Target, exodeoxyribonuclease III from Poeciliinae (possibly one domain of it): DKIIVFFDLETTGLDTSQCDIIQLAAVCEERVFNKYTVPQQNIDEGATEVNGFTVQSGHLVLYESPVETIPIDDLLTSFIDFLRSFQRPVLLAAHNVKRFDAPVLTRVMKKYDLYPQFQQVVSGFLDTLLLSKRLFLGMQSYSQVSLVKIFLQRSYDAHNAEEDAKMLQELYKVWRPDQFTVLASTSEFI

Starting antibody, heavy and light variable domains: VH: EVKLEESGGGLVQPGGSMKLSCAASGFTLNVYFMNWVRQSPEKGLEWVAEIVNIPNNEAIYYAESVKERFTILRDDSKSSVYLQMNSLRAEDTGIYYCSRESVLDEDRGAFVMDVWGAGTTVTVSS VL: DIQMTQSPTSLSASVGETVTITCRTSENVGRYLTWYQQKQGKSPQVLVYNAKNLGDGVPSRFSGSGSGTQYSLKINSLQPEDFGTYYCQHTWRWPYTFGGGTKLEIK

Backbone model:
């Protein structure tokens, strides 16, 4: 009875205790959330190399094109409203979410005093990396890029959050995992 | 030592059939993507087929030029990959290599044929 | 199918020279571009992967560059052991394709 919403974050770096969100995208069927914000810290050089974001004169730029942004608190409240609109408990799914996306999102929601509202609309996180490992033993790679190439017969250059979330939804549809395996790969709120 | 050894090549008439074998040693075959690649003076290197082992399933891909005529197979218990070639044509003449395809950059993905056999020669001639 | 056009088809150069081999692709293949070296009588060996990364044990005089549809392999200070044939290959999507090859001969 829960609905699964696939999401992805682009951030200023890989340190989940410190990094800022740059882009949050989420997809459920045809509905798409995709918002950007100007981070309050410098974007790591390694992060820019893979995701293409820079800040130029206070404006967020993707590769060489300006990107429309909103303040982080408006981004977070809009995301909560997007999730609330499903009127059902939401399971947020992302690849390696347990080790990366959930810690980052949780810290940021707490920083802006939105964590209680977030918990009211989200029942937990589904880690599609863990799910893939439970479904398919013995693969040489469980990266999202590798899984997309194998199961969807597509290559794409990752690190666009909306495209990443869409690809993850397509993987889930092809995998058709049973409820037990999904629950085993889920971290619920206590 | 990681090693691939092809066998089964030889002379065959147009329209004939031939089965190539590739024996793998030094690694667990079922973890890797396995390929056949052929080489001729006229076309150089030409990818022929790939078989990807997914637990309880397989994904198989063919070059258009061999589709419907060639069948790639694997037997993980014998650490072997095979290429059944039917309805052979003169254009199928060449050296056939078995290759292992690895993912070298797990974070970004680099699909690379990192181990090749020495090849087995197939000659299709009347 | 993605067409891979290598140039030149053949090249003669002296030891110590710098040479550049190019590979043009009919579609954007991103970083999924590999260079192989094939010495006479041997099977191909990985030289550069992901367009820019040297394979294990490959000397630093080799370098790869490019993105999108234009890629290059550069060999600085050419050595006698560098003669052979060089192939580019993409693994962006099936079918994989190779360039036509570049034969490098040492004068």
């Amino acid at each position: 009875d829960k609905i699964i919403v696939f999401f992805d974050l682009e951030t200023t770096g890989l340190d989940t205790s410190q990094c800022d969100i740059i882009q949050l995208a989420a997809v459920c069927e045809e509905r798409v959330f995709n918002k950007y914000t100007v981070p309050q810290q410098n974007i790591d050089e390694g992060a820019t190399e893979v995701n293409g974001f820079t800040v130029q004169s206070g404006h967020l730029v993707l590769y060489e094109s300006p990107v429309e942004t909103i303040p982080i608190d408006d981004l977070l409240t809009s995301f909560i409203d997007f999730l609330r609109s499903f009127q059902r408990p939401v399971l947020l799914a992302a690849h390696n979410v347990k080790r990366f996306d959930a810690p980052v999102l949780t810290r940021v929601m707490k920083k802006y005093d939105l964590y209680p509202q977030f918990q009211q609309v989200v029942s937990g996180f589904l880690d599609t990396l863990l799910l893939s490992k439970r479904l398919f033993l013995g693969m040489q790679s469980y990266s999202q890029v590798s899984l997309v190439k194998i199961f969807l017969q597509r290559s794409y250059d990752a690190h666009n959050a909306e495209e990443d979330a869409k690809m993850l939804q397509e993987l889930y549809k092809v995998w058709r995992p049973d409820q037990f395996t999904v629950l085993a790969s889920t971290s619920e709120f206590i | 030592e990681v090693k691939l050894e092809e066998s089964g090549g030889g002379l065959v008439q147009p329209g004939g059939s031939m089965k190539l074998s590739c024996a793998a040693s030094g690694f667990t075959l079922n973890v890797y993507f396995m390929n056949w690649v052929r080489q001729s003076p006229e076309k150089g290197l030409e990818w022929v087929a790939e078989i990807v082992n997914i637990p309880n399933n397989e994904a198989i891909y063919y070059a258009e030029s061999v589709k419907e005529r060639f069948t790639i197979l694997r037997d993980d218990s014998k650490s072997s990959v095979y290429l059944q070639m039917n309805s052979l044509r003169a254009e199928d003449t060449g050296i056939y290599y078995c290759s292992r395809e690895s993912v070298l950059d797990e974070d970004r993905g680099a699909f690379v044929m990192d181990v090749w056999g020495a090849g087995t020669t197939v000659t299709v001639s009347s | 199918d993605i067409q891979m056009t290598q140039s030149p088809t053949s090249l003669s150069a002296s030891v110590g020279e710098t040479v550049t081999i190019t590979c043009r692709t009919s579609e954007n293949v991103g970083r999924y571009l590999t260079w192989y070296q094939q010495k006479q009588g041997k099977s191909p060996q990985v030289l550069v992967y992901n367009a820019k990364n040297l394979g294990d044990g490959v000397p630093s005089r080799f370098s790869g560059s490019g993105s999108g549809t234009q890629y290059s392999l550069k060999i600085n200070s050419l050595q006698p052991e560098d003669f052979g044939t060089y192939y580019c290959q993409h693994t962006w999507r099936w079918p994989y394709t190779f360039g036509g090859g570049t034969k490098l001969e040492i004068k």

The target belongs to a family of enzymes that trim DNA from its ends. The surface considered here combines helical residues (Glu49, Val145, Ser146, Lys149, Ile150, Phe151) with loop residues (Tyr63, Phe136, Gly138, Gln140, Ser141, Ser143, Gln153, Ser155, Tyr156, Asp157). It therefore offers a greasy patch around Phe136, Ile150 and Phe151, a positive charge at Lys149, and a polar rim. Structures and effects on binding alike rest on computation, the latter on a computed interface score, and nothing here is measured. Residues are numbered sequentially along each chain, not by an antibody scheme. Each variant is compared with the parent sequence, the best design so far.

**Variant 1: heavy S102N/light R31I**

The first variant makes one replacement in CDR-H3, heavy S102N, and one in CDR-L1, light R31I. It comes out behind the parent sequence in the prediction, so the starting design is kept. Neither the parent nor the variant has a reliably modelled pose, and the contacts cannot explain the result. In general terms, Asn enlarges a small polar side chain, while Ile removes a positive charge.

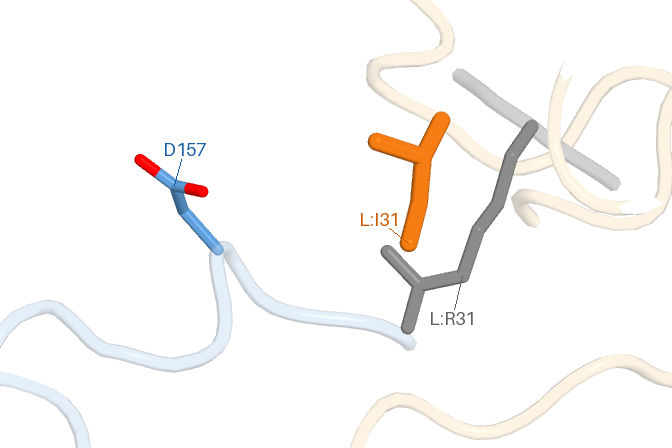
Light R31I, with the old side chain in gray, the new one in orange and the target's Asp157 in blue. Dashes in these pictures mark polar contacts in a single prediction; the description keeps to bonds found in a majority of the models.

**Variant 2: heavy R108K/light W94Y**

Heavy R108K in CDR-H3 preserves a positive charge; light W94Y in CDR-L3 exchanges one aromatic residue for a smaller one with a hydroxyl. The pair comes out ahead in the prediction and becomes the parent sequence. Heavy Lys108 has no lasting contact with the target, whereas light Tyr94 lightly meets the target's Lys149 and Gln153. Tyr may suit this polar edge better than bulky Trp, but the old contacts are unknown and the two replacements are not separated.

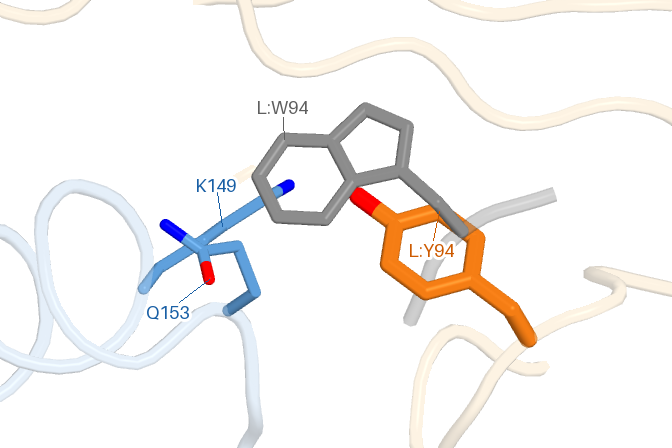
Light W94Y beside the target's Lys149 and Gln153.

**Variant 3: heavy F111H/light G30N**

Here heavy F111H alters CDR-H3 and light G30N alters CDR-L1. In the prediction the variant comes out behind, and the parent sequence stands. Heavy Phe111 lies against the target's Ser146 and Lys149, while light Gly30 makes no stable contact. The variant has no dependable pose, so what His and Asn do is unclear. Loss of Phe's greasy surface is one possible reason.

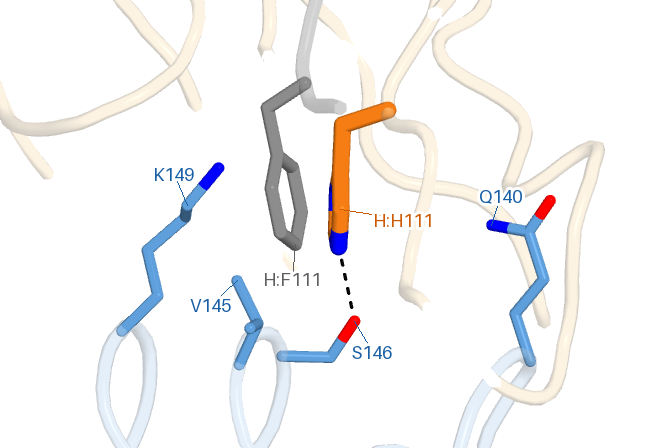
Heavy F111H near the target's Gln140, Val145, Ser146 and Lys149.

**Variant 4: heavy F33H/light R31G**

Heavy F33H falls in CDR-H1 and light R31G in CDR-L1. Again the prediction places the variant behind, and it is not carried forward. In the parent sequence, heavy Phe33 covers the target's Lys149 and Ile150, and light Arg31 has only slight contact with Val145, Ala158 and His159. The variant's own contacts cannot be read. His is more polar than Phe and probably a poorer match for Ile150, though the loss of Arg31 may contribute.

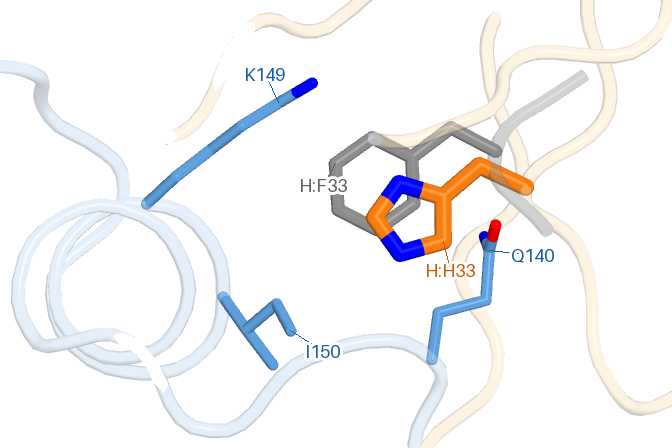
Heavy F33H near the target's Gln140, Lys149 and Ile150.

**Variant 5: heavy P55I/heavy E101D**

Both replacements are in the heavy chain: P55I in CDR-H2 and E101D in CDR-H3. The variant comes out behind in the prediction, leaving the parent sequence unchanged. Pro55 sits against the target's Phe136 and Phe151, and Glu101 forms a salt bridge with Lys149. Neither contact can be confirmed afterwards, as the pose is unreliable. Asp keeps the negative charge on a shorter side chain, which may not reach Lys149 as well; Ile is still greasy but lacks proline's rigidity.

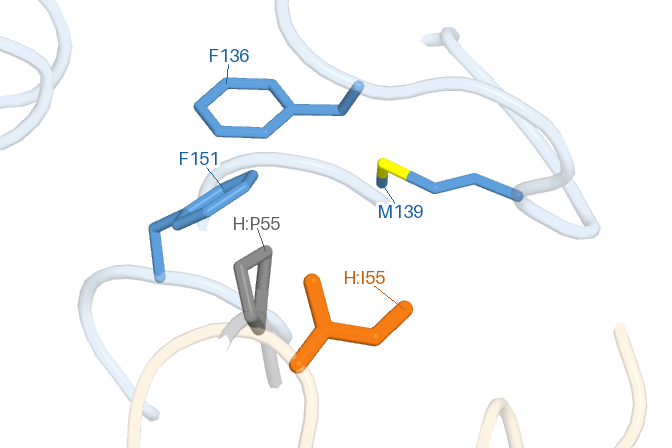
Heavy P55I near the target's Phe136, Met139 and Phe151.

**Variant 6: heavy F33E/heavy F111H**

Heavy F33E in CDR-H1 is combined with heavy F111H in CDR-H3. This variant comes out far ahead in the prediction and is the new parent sequence. Glu33 keeps Phe33's contacts with the target's Lys149 and Ile150, now placing a negative charge near the lysine. His111 still lies against Ser146 and Lys149, reaches Ile150 too, and adds a hydrogen bond to Ser146. Elsewhere, heavy Tyr61 gains a hydrogen bond to Gln153, and the backbones of Glu101 and Glu106 gain bonds to Gln140 and Ser141. Better charge and polarity matching is a likely reason, but the gain belongs to the pair.

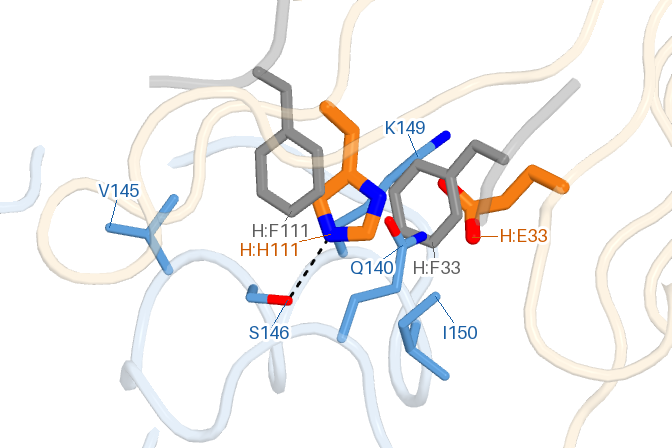
Heavy F33E and F111H near the target's Gln140, Val145, Ser146, Lys149 and Ile150.

**Variant 7: heavy P55Y/heavy S102P**

Heavy P55Y changes CDR-H2 and heavy S102P changes CDR-H3. The variant comes out far behind in the prediction and is set aside. Pro55 rests on the target's Phe136 and Phe151, while Ser102 only grazes Gln140; no trustworthy pose shows what replaces these contacts. Tyr is much larger than Pro and may not fit the same space, although S102P could also disturb its loop.

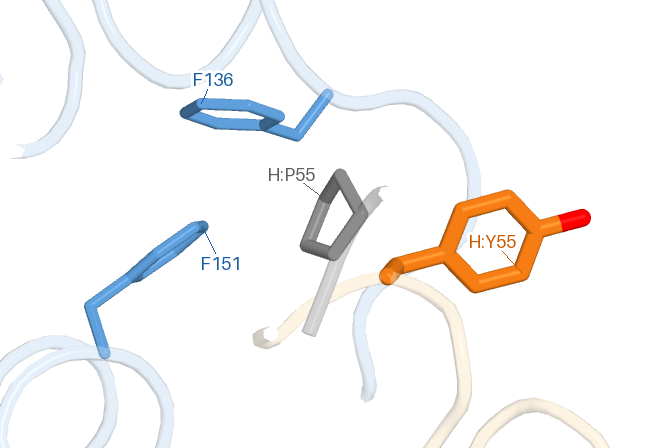
Heavy P55Y near the target's Phe136 and Phe151, with the variant laid onto the earlier design's pose.

**Variant 8: light Y94T/light Y96Q**

Two CDR-L3 tyrosines are replaced, by light Y94T and light Y96Q. The prediction puts the result behind, so both tyrosines stay. Tyr94 lies against the target's Gln153; Thr94 hydrogen-bonds to it instead. Tyr96 loses its hydrogen bond to Lys149, leaving Gln96 with slight contact. Heavy Glu33 and light Trp92 gain hydrogen bonds to Gln140 and Ser155, and heavy Ile54 meets Phe136, but heavy Glu33, Pro55 and Ala59 lose contact with Lys149, Phe151 and Gln153 respectively. The new polar contacts probably do not repay the lost aromatic surface.

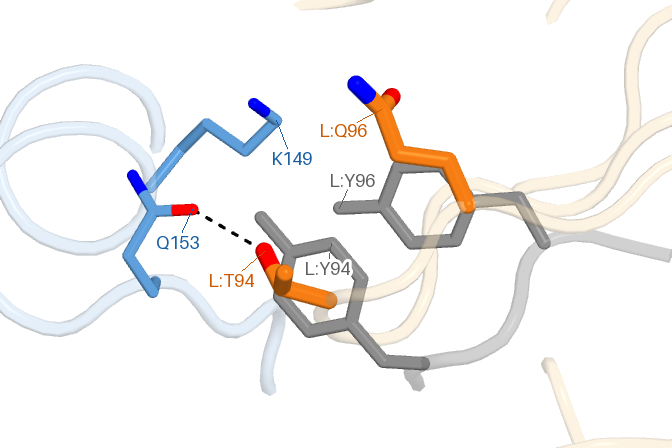
Light Y94T and Y96Q near the target's Lys149 and Gln153.

**Variant 9: light Y32D/light Y94N**

Light Y32D in CDR-L1 joins light Y94N in CDR-L3. Together they come out far behind in the prediction, and the parent sequence remains. Tyr32 rests on the target's Ser155 and hydrogen-bonds to the backbone of Tyr156. Asp32 instead forms a salt bridge with Lys149 and a hydrogen bond to Ser155, and Asn94 bonds to Gln153. Meanwhile heavy Glu50 loses its own salt bridge with Lys149, and heavy Pro55 its contact with Phe151. A new charge pair that coincides with the loss of an old one may bring little net benefit, and the aromatic surface is gone.

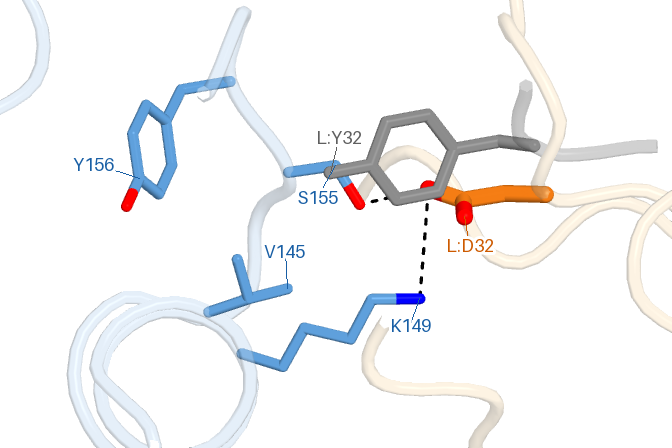
Light Y32D near the target's Val145, Lys149, Ser155 and Tyr156.

**Variant 10: heavy D107S/light Y32H**

Heavy D107S in CDR-H3 accompanies light Y32H in CDR-L1. The variant comes out far behind in the prediction and is not adopted. Position 107 touches the target's Ser143 slightly with either residue. At light position 32 the change is greater: Tyr's contacts with Ser155 and Tyr156 disappear, and His only brushes Val145. The smaller ring seems unable to replace Tyr here, though the pairing leaves some doubt.

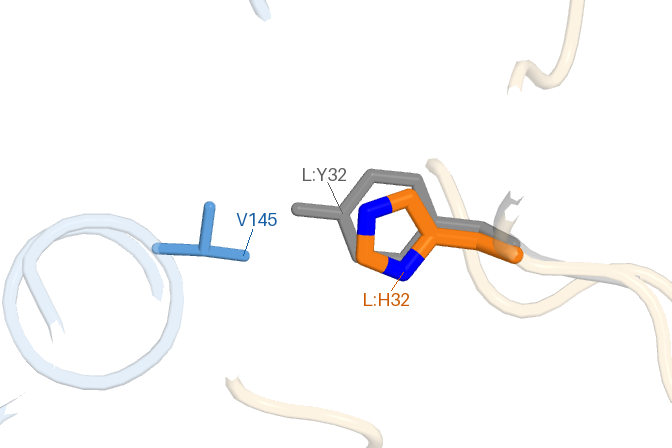
Light Y32H near the target's Val145, with the old binder laid onto the new pose.

**Variant 11: heavy I54L/heavy G109Y**

Heavy I54L lies in CDR-H2 and heavy G109Y in CDR-H3. In the prediction this variant comes out far behind, and the parent sequence is retained. Leu54 sits on the target's Ile150 rather than Phe151. Tyr109 replaces glycine's slight contacts with broader ones to Val145, Ala158 and His159, plus a hydrogen bond to the backbone of Ala158. However, heavy Tyr61 and Glu106 lose hydrogen bonds to Gln153 and Ser141, and His111 loses Ile150. Tyr's bulk may shift the interface, costing more than it adds.

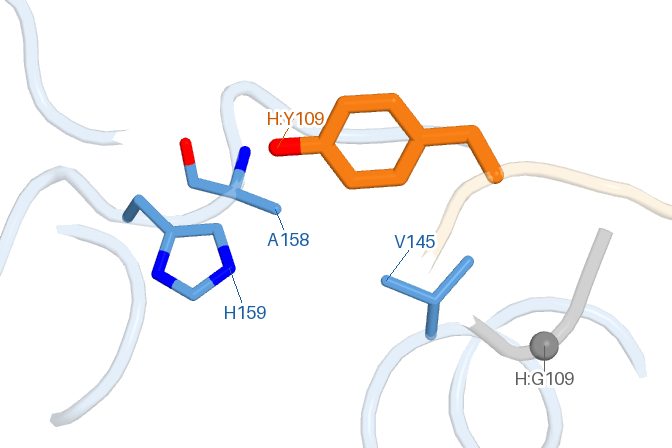
Heavy G109Y near the target's Val145, Ala158 and His159, with the old binder laid onto the new pose.

**Variant 12: heavy N53R/light Y94F**

Heavy N53R introduces a positive charge in CDR-H2, and light Y94F removes a hydroxyl in CDR-L3. The variant comes out behind in the prediction; the parent sequence is kept. Asn53's slight contact with the target's Ile150 gives way to no steady contact, and Phe94 meets Gln153 less fully than Tyr94. Heavy Glu33 now forms a salt bridge with Lys149, which evidently does not offset the rest. Phe's lower polarity may suit Gln153 less well.

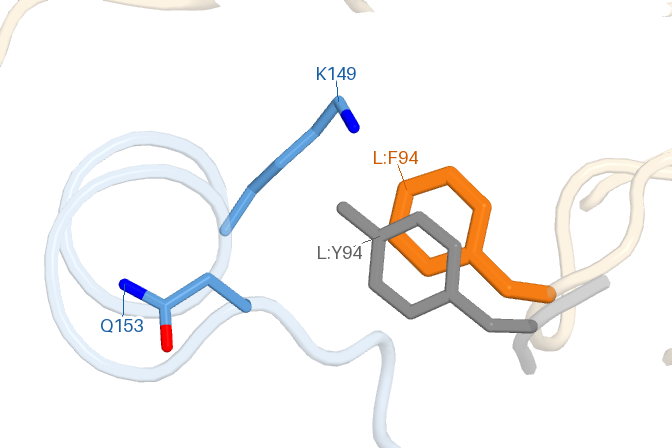
Light Y94F near the target's Lys149 and Gln153.

**Variant 13: heavy E50Q/heavy V103S**

Heavy E50Q neutralizes an acid in CDR-H2, while heavy V103S replaces a greasy side chain in CDR-H3. Their combination comes out behind in the prediction and is dropped. Glu50's salt bridge with the target's Lys149 shrinks to slight contact. Residue 103 keeps its backbone hydrogen bond to Gln140 but loses the side-chain cover over Gln140 and Ser141. Heavy Glu33 gains a salt bridge with Lys149, yet leaves Ile150. Lost charge and lost greasy surface are both plausible causes.

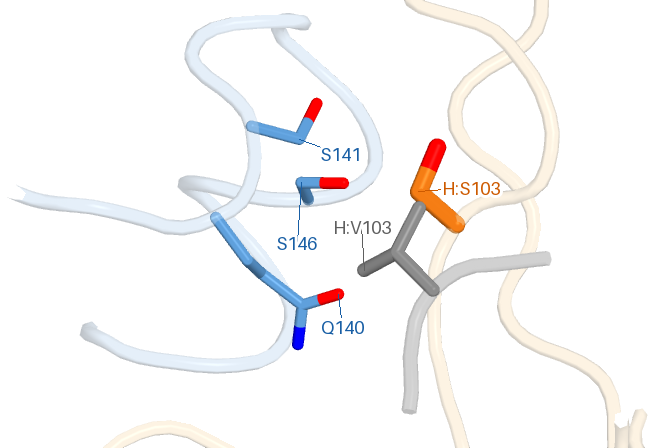
Heavy V103S near the target's Gln140, Ser141 and Ser146.

**Variant 14: heavy V52I/light G30N**

Heavy V52I slightly enlarges a greasy side chain in CDR-H2, and light G30N adds a polar one in CDR-L1. The pair comes out ahead in the prediction and becomes the parent sequence. Val52 has only slight contact with the target's Ile150; Ile52 rests firmly against it. Asn30 lightly touches Asp157, where Gly30 has no steady contact. Heavy Glu33 loses its contact with Lys149. Extra greasy surface at Ile150 is a reasonable explanation, but Asn30's share is unknown.

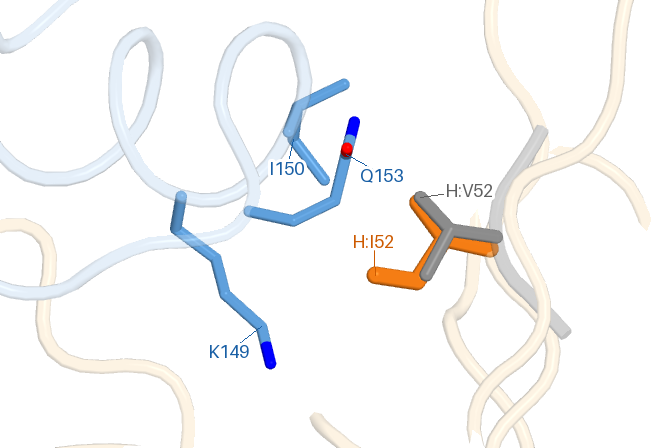
Heavy V52I near the target's Lys149, Ile150 and Gln153.

**Variant 15: heavy E33D/light Y96F**

Heavy E33D shortens an acid in CDR-H1, and light Y96F removes a hydroxyl in CDR-L3. The variant comes out far behind in the prediction, so neither replacement is carried forward. Glu33 rests on the target's Ile150, and light Tyr96 hydrogen-bonds to Lys149. The variant lacks a dependable pose, but Phe96 has no side-chain group to make that hydrogen bond, and Asp33 may be too short to keep Glu's contact.

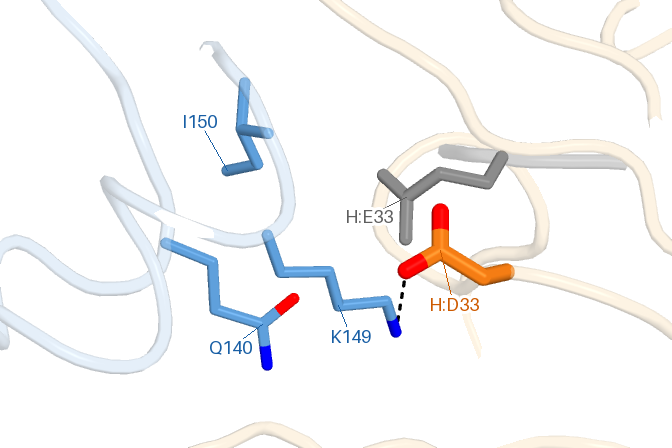
Heavy E33D near the target's Gln140, Lys149 and Ile150.

**Variant 16: heavy E101Y/light Y32S**

Heavy E101Y removes an acid from CDR-H3, and light Y32S removes an aromatic ring from CDR-L1. Once more the prediction places the variant far behind, and the parent sequence stands. Glu101 pairs with the target's Lys149 by a salt bridge and with Gln140 through its backbone; light Tyr32 covers Ser155 and bonds to the backbone of Tyr156. No reliable new pose emerges. Tyr cannot supply Glu's charge, nor Ser the surface of Tyr, so either loss could matter.

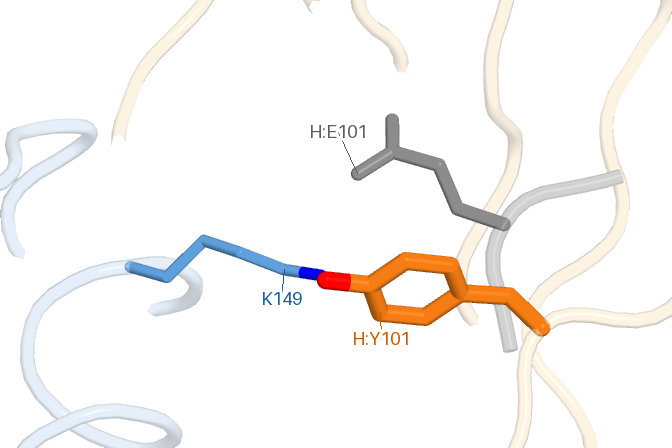
Heavy E101Y near the target's Lys149.

**What this target wants from a binder**

The best design overall is the parent sequence set by variant 14. It carries heavy F33E, V52I, R108K and F111H with light G30N and W94Y, and comes out far ahead of the starting design in the prediction: VH: EVKLEESGGGLVQPGGSMKLSCAASGFTLNVYEMNWVRQSPEKGLEWVAEIINIPNNEAIYYAESVKERFTILRDDSKSSVYLQMNSLRAEDTGIYYCSRESVLDEDKGAHVMDVWGAGTTVTVSS VL: DIQMTQSPTSLSASVGETVTITCRTSENVNRYLTWYQQKQGKSPQVLVYNAKNLGDGVPSRFSGSGSGTQYSLKINSLQPEDFGTYYCQHTWRYPYTFGGGTKLEIK

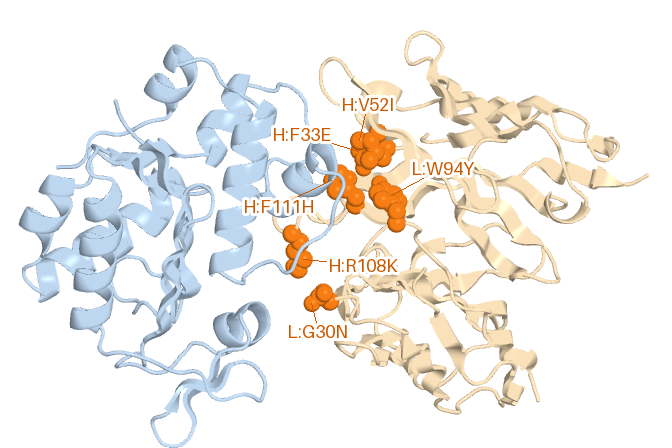
The whole final complex, with the target in pale blue, the binder in pale orange and the side chains that differ from the start as orange spheres.

The predictions favor acids around the target's Lys149. Heavy Glu50 and Glu101 form salt bridges with it, and Gln at 50, or Asp or Tyr at 101, accompanies a worse result. Heavy Glu33 belongs to the largest gain, while His and Asp there appear only in variants that fall behind. Length seems to matter as well as charge.

The greasy patch favors compact, greasy side chains in CDR-H2: Ile52 on Ile150, Ile54 on Phe151, and Pro55 on Phe136 and Phe151. Neither Ile nor Tyr is a successful substitute for Pro55. In CDR-H3, Val103 covers Gln140 and Ser141, while His111 suits the mixed surface of Ser146, Lys149 and Ile150. That histidine falls behind in one pairing and comes out far ahead in another, so its value may depend on its partners.

On the light chain, tyrosine is the recurring preference. Asp, His and Ser at position 32 all come with large predicted losses. Tyr94 accompanies a gain over Trp, and Thr, Asn and Phe there all fall behind; Tyr96 is likewise favored over Gln and Phe. Light Lys52, which forms a salt bridge with Glu49, and Trp92, which rests on Ser155 and Tyr156, are also part of the modelled interface but are never varied.

What to avoid is shortening or neutralizing the acids, trading the light-chain tyrosines for small polar groups, and adding bulk at heavy Gly109. New contacts alone are a poor guide, since several variants gain them and still fall behind. Every replacement is tested in a pair, so these position-by-position lessons remain provisional.